# Editing a minibinder against a TusA family sulfurtransferase

The target was a sulfurtransferase TusA family protein from Acidulodesulfobacterium, and the starting design was a 74-residue minibinder. All structures here are computer models, and the binding outcomes are predictions drawn from them, not measurements.

Target sequence: MNNVCMGNLAENIEYTESVVVDIRGVSCCMPPVGEFIIEMRQQPKNTVIELLTDKEEDVKEVIEWIKKVHQELLSVIEETGYWRIFAKKVDNM

Starting binder: SEAELDKVLLYVREVSKNSKNPRAREFAMRLFYIAVAALGLGFEDYPPVKGKSKAERARIAMENYERLKEIVNQ

Predicted starting complex, target first:
Amino acid sequence: MNNVCMGNLAENIEYTESVVVDIRGVSCCMPPVGEFIIEMRQQPKNTVIELLTDKEEDVKEVIEWIKKVHQELLSVIEETGYWRIFAKKVDNM
Amino acid sequence: SEAELDKVLLYVREVSKNSKNPRAREFAMRLFYIAVAALGLGFEDYPPVKGKSKAERARIAMENYERLKEIVNQ
């Protein structure tokens, strides 16, 4: 049973005004999290960005990256076959 | 400057998505890591930029940006 993480609990904490970065099904060329990095840099402070990925390694990489650049991880929701990661831009970068 | 590095990132994204030249796409991926490191946003242990100053990383990024444009135009 996959009820041990936020995604598997069908978290009710969603951010309806998020900017969505969807990298599901992307198999080439720039690192998949690169779209997320570019978007986070471009958005104004206090924007919530949502990453959709179908790869667990992307989830790990993005979480570590958010910490490294001192932004706020808000939520990780595991869906069927993909993840939704919500982050907030809290400092300019 | 950071504004110039932002232009590099956007160009790299465009090349990665749209170029039919595999050499250009591969070069763009490497340049992505260099540009992100030059902005202080991670990947600082990537061999081309490892141990280099932020200013030198930016110089490397801009040199490679010009090279990528040449590759795309071939």

The binder met the target with two helices and a loop. On helix 1, Glu2 and Asp6 formed salt bridges with target Arg41, Leu10 rested on target Gln42, and Arg13 and Lys17 paired with target Glu35.

On helix 2, Met29 and Tyr33 lay against the target loop spanning Cys29 to Pro31. Phe32 covered the target's Met30, Pro31, Gly34, Ile37 and Ile38, while Leu39 leaned on target Arg41.

In the binder's loop, Leu41 made a backbone hydrogen bond to target Trp65, Phe43 touched target Ile37, and Glu44 paired with target Lys68.

## Step 1: R13Y, R25Q and L39I

Introducing R13Y, R25Q and L39I lowered predicted binding. On helix 1, Tyr13 replaced the salt bridge to target Glu35 with a hydrogen bond and no longer reached target Met30. Gln25 and Ile39 kept much the same contacts as before. Losing a positive charge beside an acidic residue is a plausible cause, though the edits were not separated.

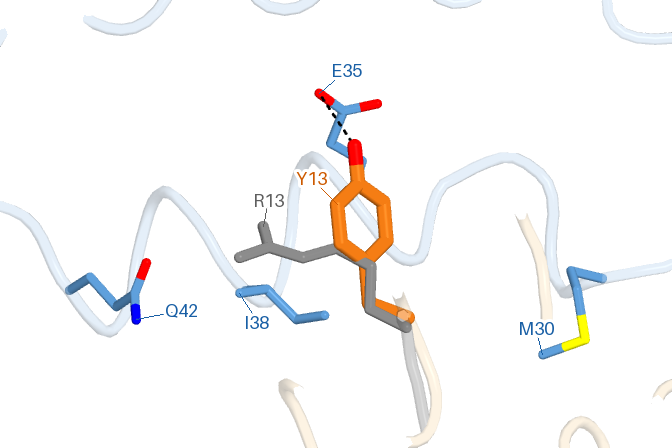
R13Y near target Met30, Glu35, Ile38 and Gln42, with the old side chain gray, the new one orange and target residues blue. Here and below, any dashes link polar atoms that lie close in one sampled model; the text follows the consensus of the predictions, so the two can differ.

## Step 2: E2D and M29R

The predicted effect of E2D and M29R on binding was about neutral. The shorter Asp2 lost the salt bridge to target Arg41, while Arg29 kept methionine's packing and added a hydrogen bond to the backbone of target Cys29. A loss and a gain may have canceled. The starting design stayed the running best.

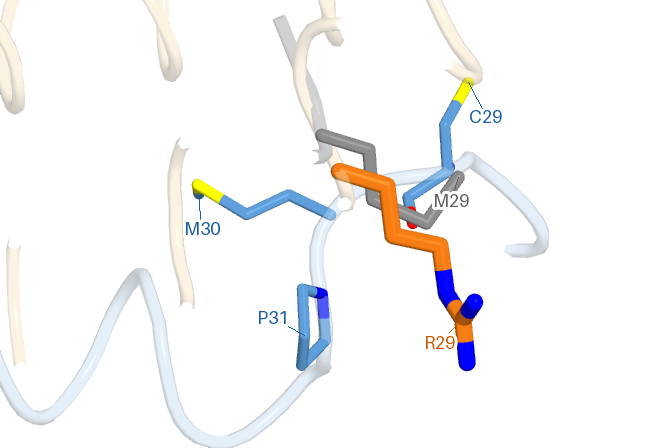
M29R beside target Cys29, Met30 and Pro31.

## Step 3: R25L

Grafting R25L onto the running best left its modeled grip essentially unchanged. On helix 2, Leu25 settled against target Cys29, which arginine had only grazed. Elsewhere the packing shifted both ways: binder Leu9 gained target Ile38, for example, while binder Phe32 lost it. The edit was not kept.

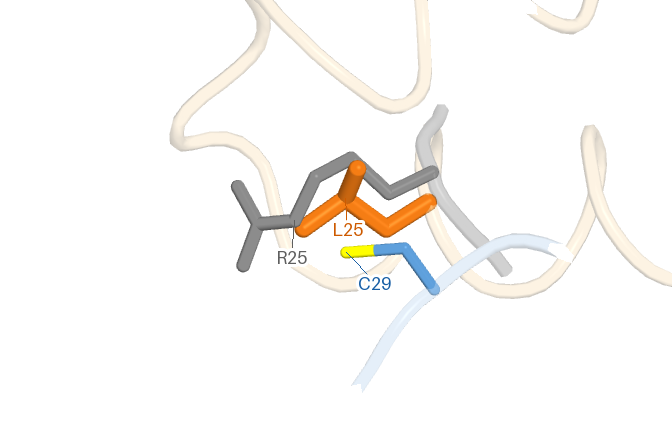
R25L next to target Cys29.

## Step 4: L10I, L39N and L41A

In the L10I, L39N and L41A variant, predicted binding was far weaker than in the running best. Ala41 kept the backbone hydrogen bond to target Trp65 but could not reach target Val69 and Met93 as leucine had. Ile10 drew back from target Gln42. Asn39 gained a hydrogen bond to target Arg41, which apparently could not make up for the lost packing.

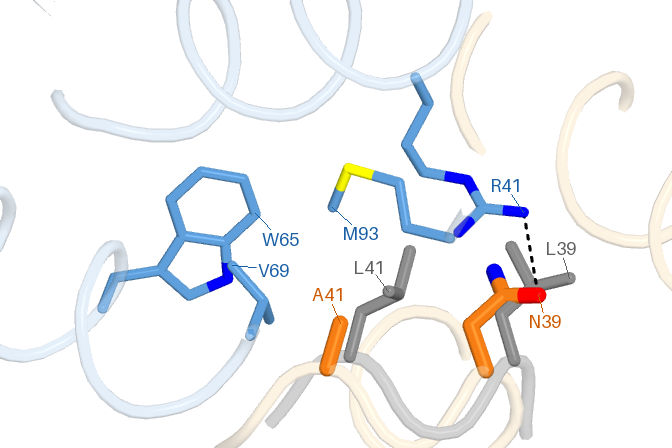
L41A and L39N with target Arg41, Trp65, Val69 and Met93.

## Step 5: K17R and P47E

Introducing K17R and P47E raised predicted binding, and this became the running best. Arg17 kept lysine's salt bridge to target Glu35, while binder Arg13 let go of that residue and binder Met29 picked up target Met30. Arginine's broad guanidinium group may suit the carboxylate better. Loop position 47 had no lasting target contact before or after, but an indirect contribution remains possible.

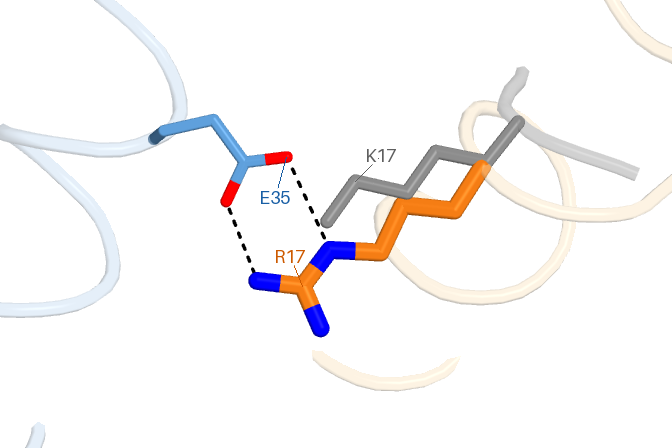
K17R facing target Glu35.

## Step 6: R25L, F27L and M29R

For R25L, F27L and M29R together, the computed effect on binding was favorable, and all three were carried forward. The contacts do not explain why. On helix 2, Leu25 lay on target Cys29 and Arg29 on target Cys29 and Met30, just as their predecessors had, and position 27 stayed off the interface. R25L and M29R had each appeared in a neutral step, so the combination or the new background may have mattered.

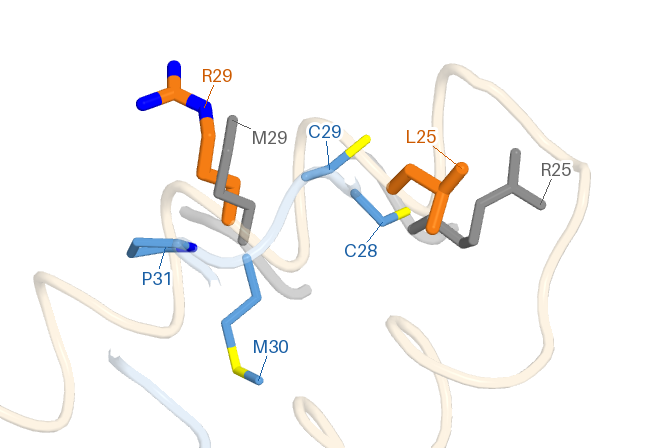
M29R and R25L along target Cys28, Cys29, Met30 and Pro31.

## Step 7: L10H, F32M and F43H

Grafting L10H, F32M and F43H onto the running best greatly loosened its predicted grip. Met32 fell short of target Ile38, and His43 left target Ile37 for glancing contacts nearby. His10 exchanged packing on target Gln42 for a hydrogen bond. Removing both phenylalanines probably left the target's nonpolar surface less well covered, though no single edit can be blamed.

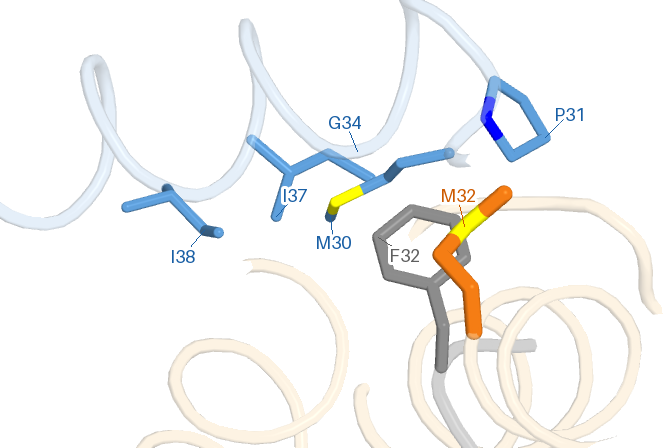
F32M over target Met30, Pro31, Gly34, Ile37 and Ile38.

## Step 8: R17K, L25R and R29M

With R17K, L25R and R29M, the modeled bond with the target was much weaker than in the running best. These reversions kept the salt bridge to target Glu35 and the packing on target Cys29, but binder Met29 and Ser16 both lost target Met30. Since P47E and F27L were still present, the earlier gains seem to have depended on at least some of the reverted residues.

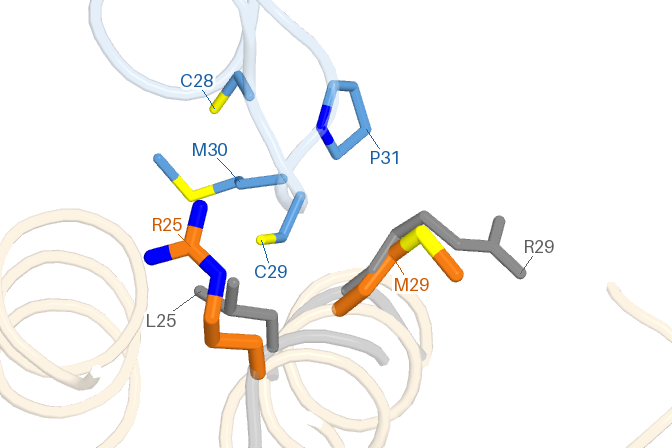
R29M and L25R beside target Cys28, Cys29, Met30 and Pro31.

## Step 9: V12I

Introducing V12I reduced predicted binding. Valine and isoleucine both merely brushed target Met30 from helix 1, so the extra carbon bought no new packing. The contacts offer no clear reason for the decline.

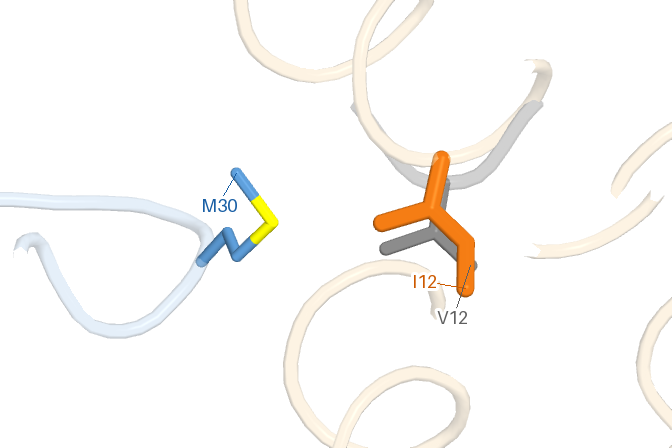
V12I near target Met30.

## Step 10: R29F and F32L

The modeled effect of R29F and F32L on binding was unfavorable. Phe29 extended its packing to target Pro31, but Leu32 lost both that proline and target Ile38, and binder Leu25 slipped off target Cys29. An aromatic ring at position 29 did not appear to substitute for one at position 32.

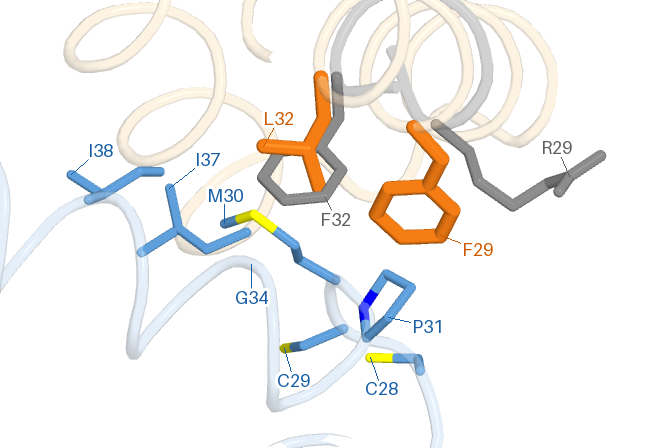
F32L and R29F against target Cys28 to Pro31, Gly34, Ile37 and Ile38.

## Step 11: R13T and S16L

Grafting R13T and S16L onto helix 1 sharply weakened the computed grip. Arg13 had been lying across target Met30, Glu35 and Ile38, with a salt bridge to target Glu39. The short, uncharged threonine kept only Met30. Leu16 added target Cys29, but binder Arg29 and Phe32 lost target Met30, perhaps crowded out by the bulkier newcomer.

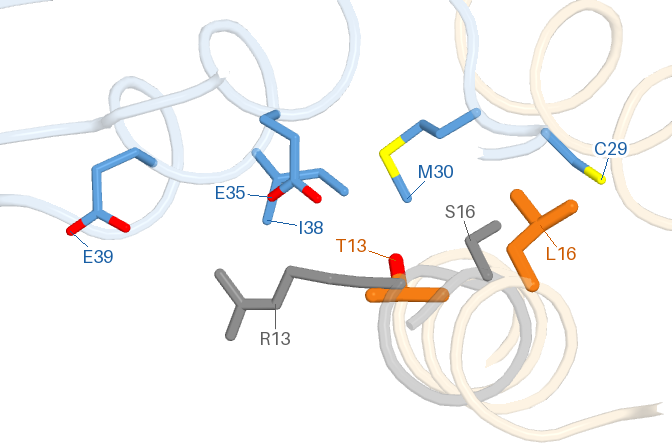
R13T and S16L with target Cys29, Met30, Glu35, Ile38 and Glu39.

## Step 12: L41M

In the L41M variant, predicted binding was stronger, making it the new running best. From the binder's loop, Met41 retained the backbone hydrogen bond to target Trp65 and the packing on target Met93, while trading target Val69 for target Arg41. This lone edit suggests that a long, flexible side chain fits here better than branched leucine.

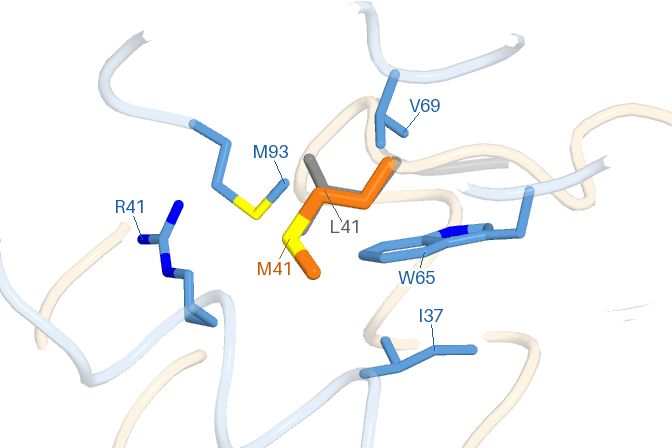
L41M among target Ile37, Arg41, Trp65, Val69 and Met93.

## Step 13: S16P

Introducing S16P cut predicted binding substantially. Serine had sat against target Met30, whereas proline touched target Cys29 instead. Farther away, binder Leu9 lost target Ile38 and binder Met41 lost target Met93. Proline cannot donate a backbone hydrogen bond, so it may have distorted helix 1 and shifted the binder's seating.

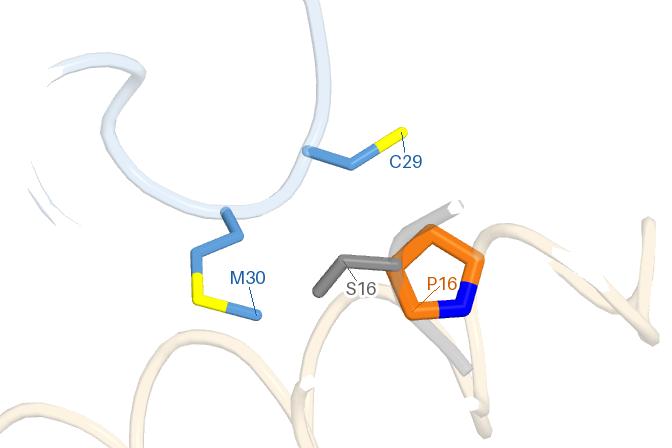
S16P next to target Cys29 and Met30.

## Step 14: R17N, V36F and F43I

The predicted effect of R17N, V36F and F43I was strongly unfavorable. Asn17 offered target Glu35 only a hydrogen bond in place of a salt bridge. On helix 2, Phe36 gained packing on target Ile37 and Trp65, but Ile43 lost Ile37, and binder Phe32 lost both Ile37 and Ile38. The new ring may have displaced well-placed neighbors.

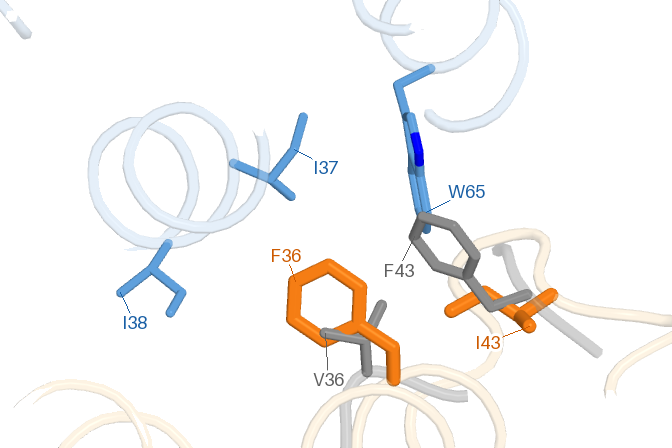
V36F and F43I around target Ile37, Ile38 and Trp65.

## Step 15: E2N, D6P and R29W

Grafting E2N, D6P and R29W onto the running best left its modeled grip far looser. Both acidic residues lost their salt bridges to target Arg41, and nearby binder Leu9 and Leu10 lost their packing. Trp29 added target Pro31, to no net benefit. The missing charges and a proline within helix 1 are both likely contributors.

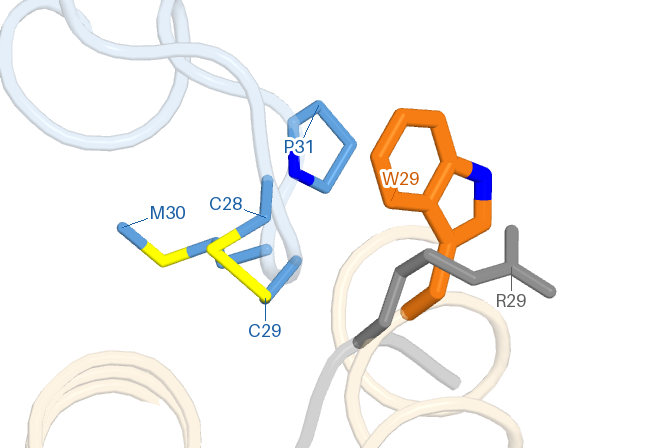
R29W beside target Cys28, Cys29, Met30 and Pro31.

## Step 16: F32L

With F32L alone, the predicted bond with the target was weaker than in the running best. Leu32 kept most of phenylalanine's partners but missed target Ile37, and binder Val12 lost target Met30. This isolates an edit from step 10 and suggests that the broad, flat ring spans the nonpolar patch around target Gly34 better than leucine does.

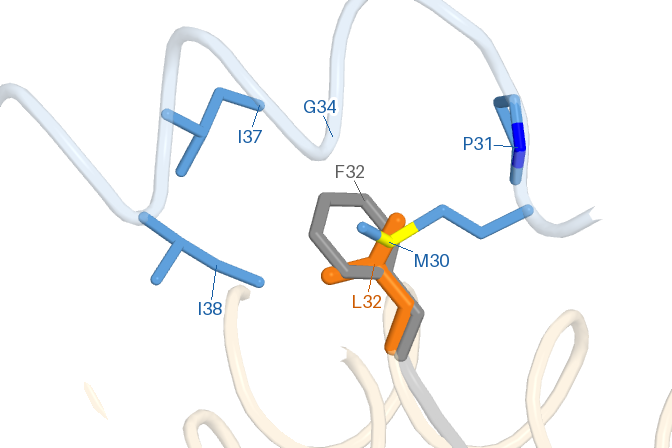
F32L over target Met30, Pro31, Gly34, Ile37 and Ile38.

## Step 17: L25F

Introducing L25F lowered computed binding. Phenylalanine rested on target Cys29 just as leucine had and found no further partner. The ring may fit this edge of the site awkwardly, but the contacts do not show a cause.

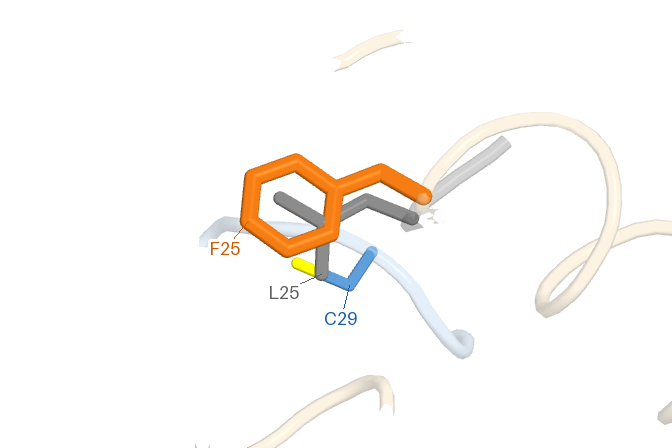
L25F against target Cys29.

## Step 18: S16A and L27F

The predicted effect of S16A and L27F on binding was negligible, and neither was kept. Ala16 lay against target Met30 as serine had, and Phe27 remained off the interface. Unless the edits offset each other, neither the serine hydroxyl nor Leu27 was essential.

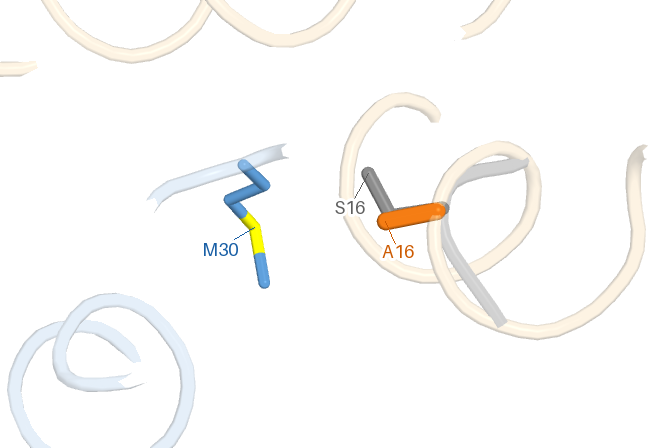
S16A beside target Met30.

## What this target wants from a binder

The best design overall came from step 12 and carried K17R, R25L, F27L, M29R, L41M and P47E. Its predicted binding was far better than the starting design's, with a confidently modeled interface.

Final binder: SEAELDKVLLYVREVSRNSKNPRALELARRLFYIAVAALGMGFEDYEPVKGKSKAERARIAMENYERLKEIVNQ

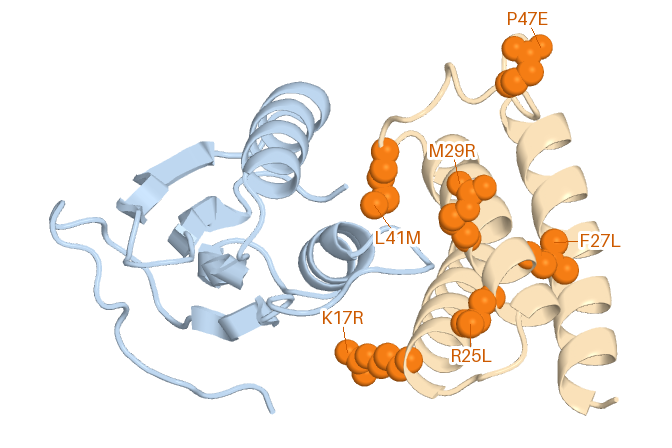
The final complex, with the target pale blue, the binder pale orange and side chains that differ from the start as orange spheres.

The predictions favor a nonpolar center. Binder Phe32 spans the target's Met30, Pro31, Gly34, Ile37 and Ile38, supported by binder Phe43 on Ile37. In the binder's loop, flexible Met41 reaches target Arg41 and Met93 while its backbone bonds to target Trp65.

Around that center they favor complementary charges: binder Glu2 and Asp6 for target Arg41, Arg13 for target Glu39, Arg17 for target Glu35, and Glu44 for target Lys68. Evidence for these comes from combined edits or, for Glu44, from the modeled contact alone.

Along the target's Cys29 and Met30, they favor binder Val12, Leu25, Arg29 and a small serine or alanine at position 16. They argue against proline in helix 1, smaller replacements for Phe32, and extra bulk at positions 12 and 25. Variants with new aromatic rings at binder positions 29 or 36 also fared worse in the models, despite the added local contacts.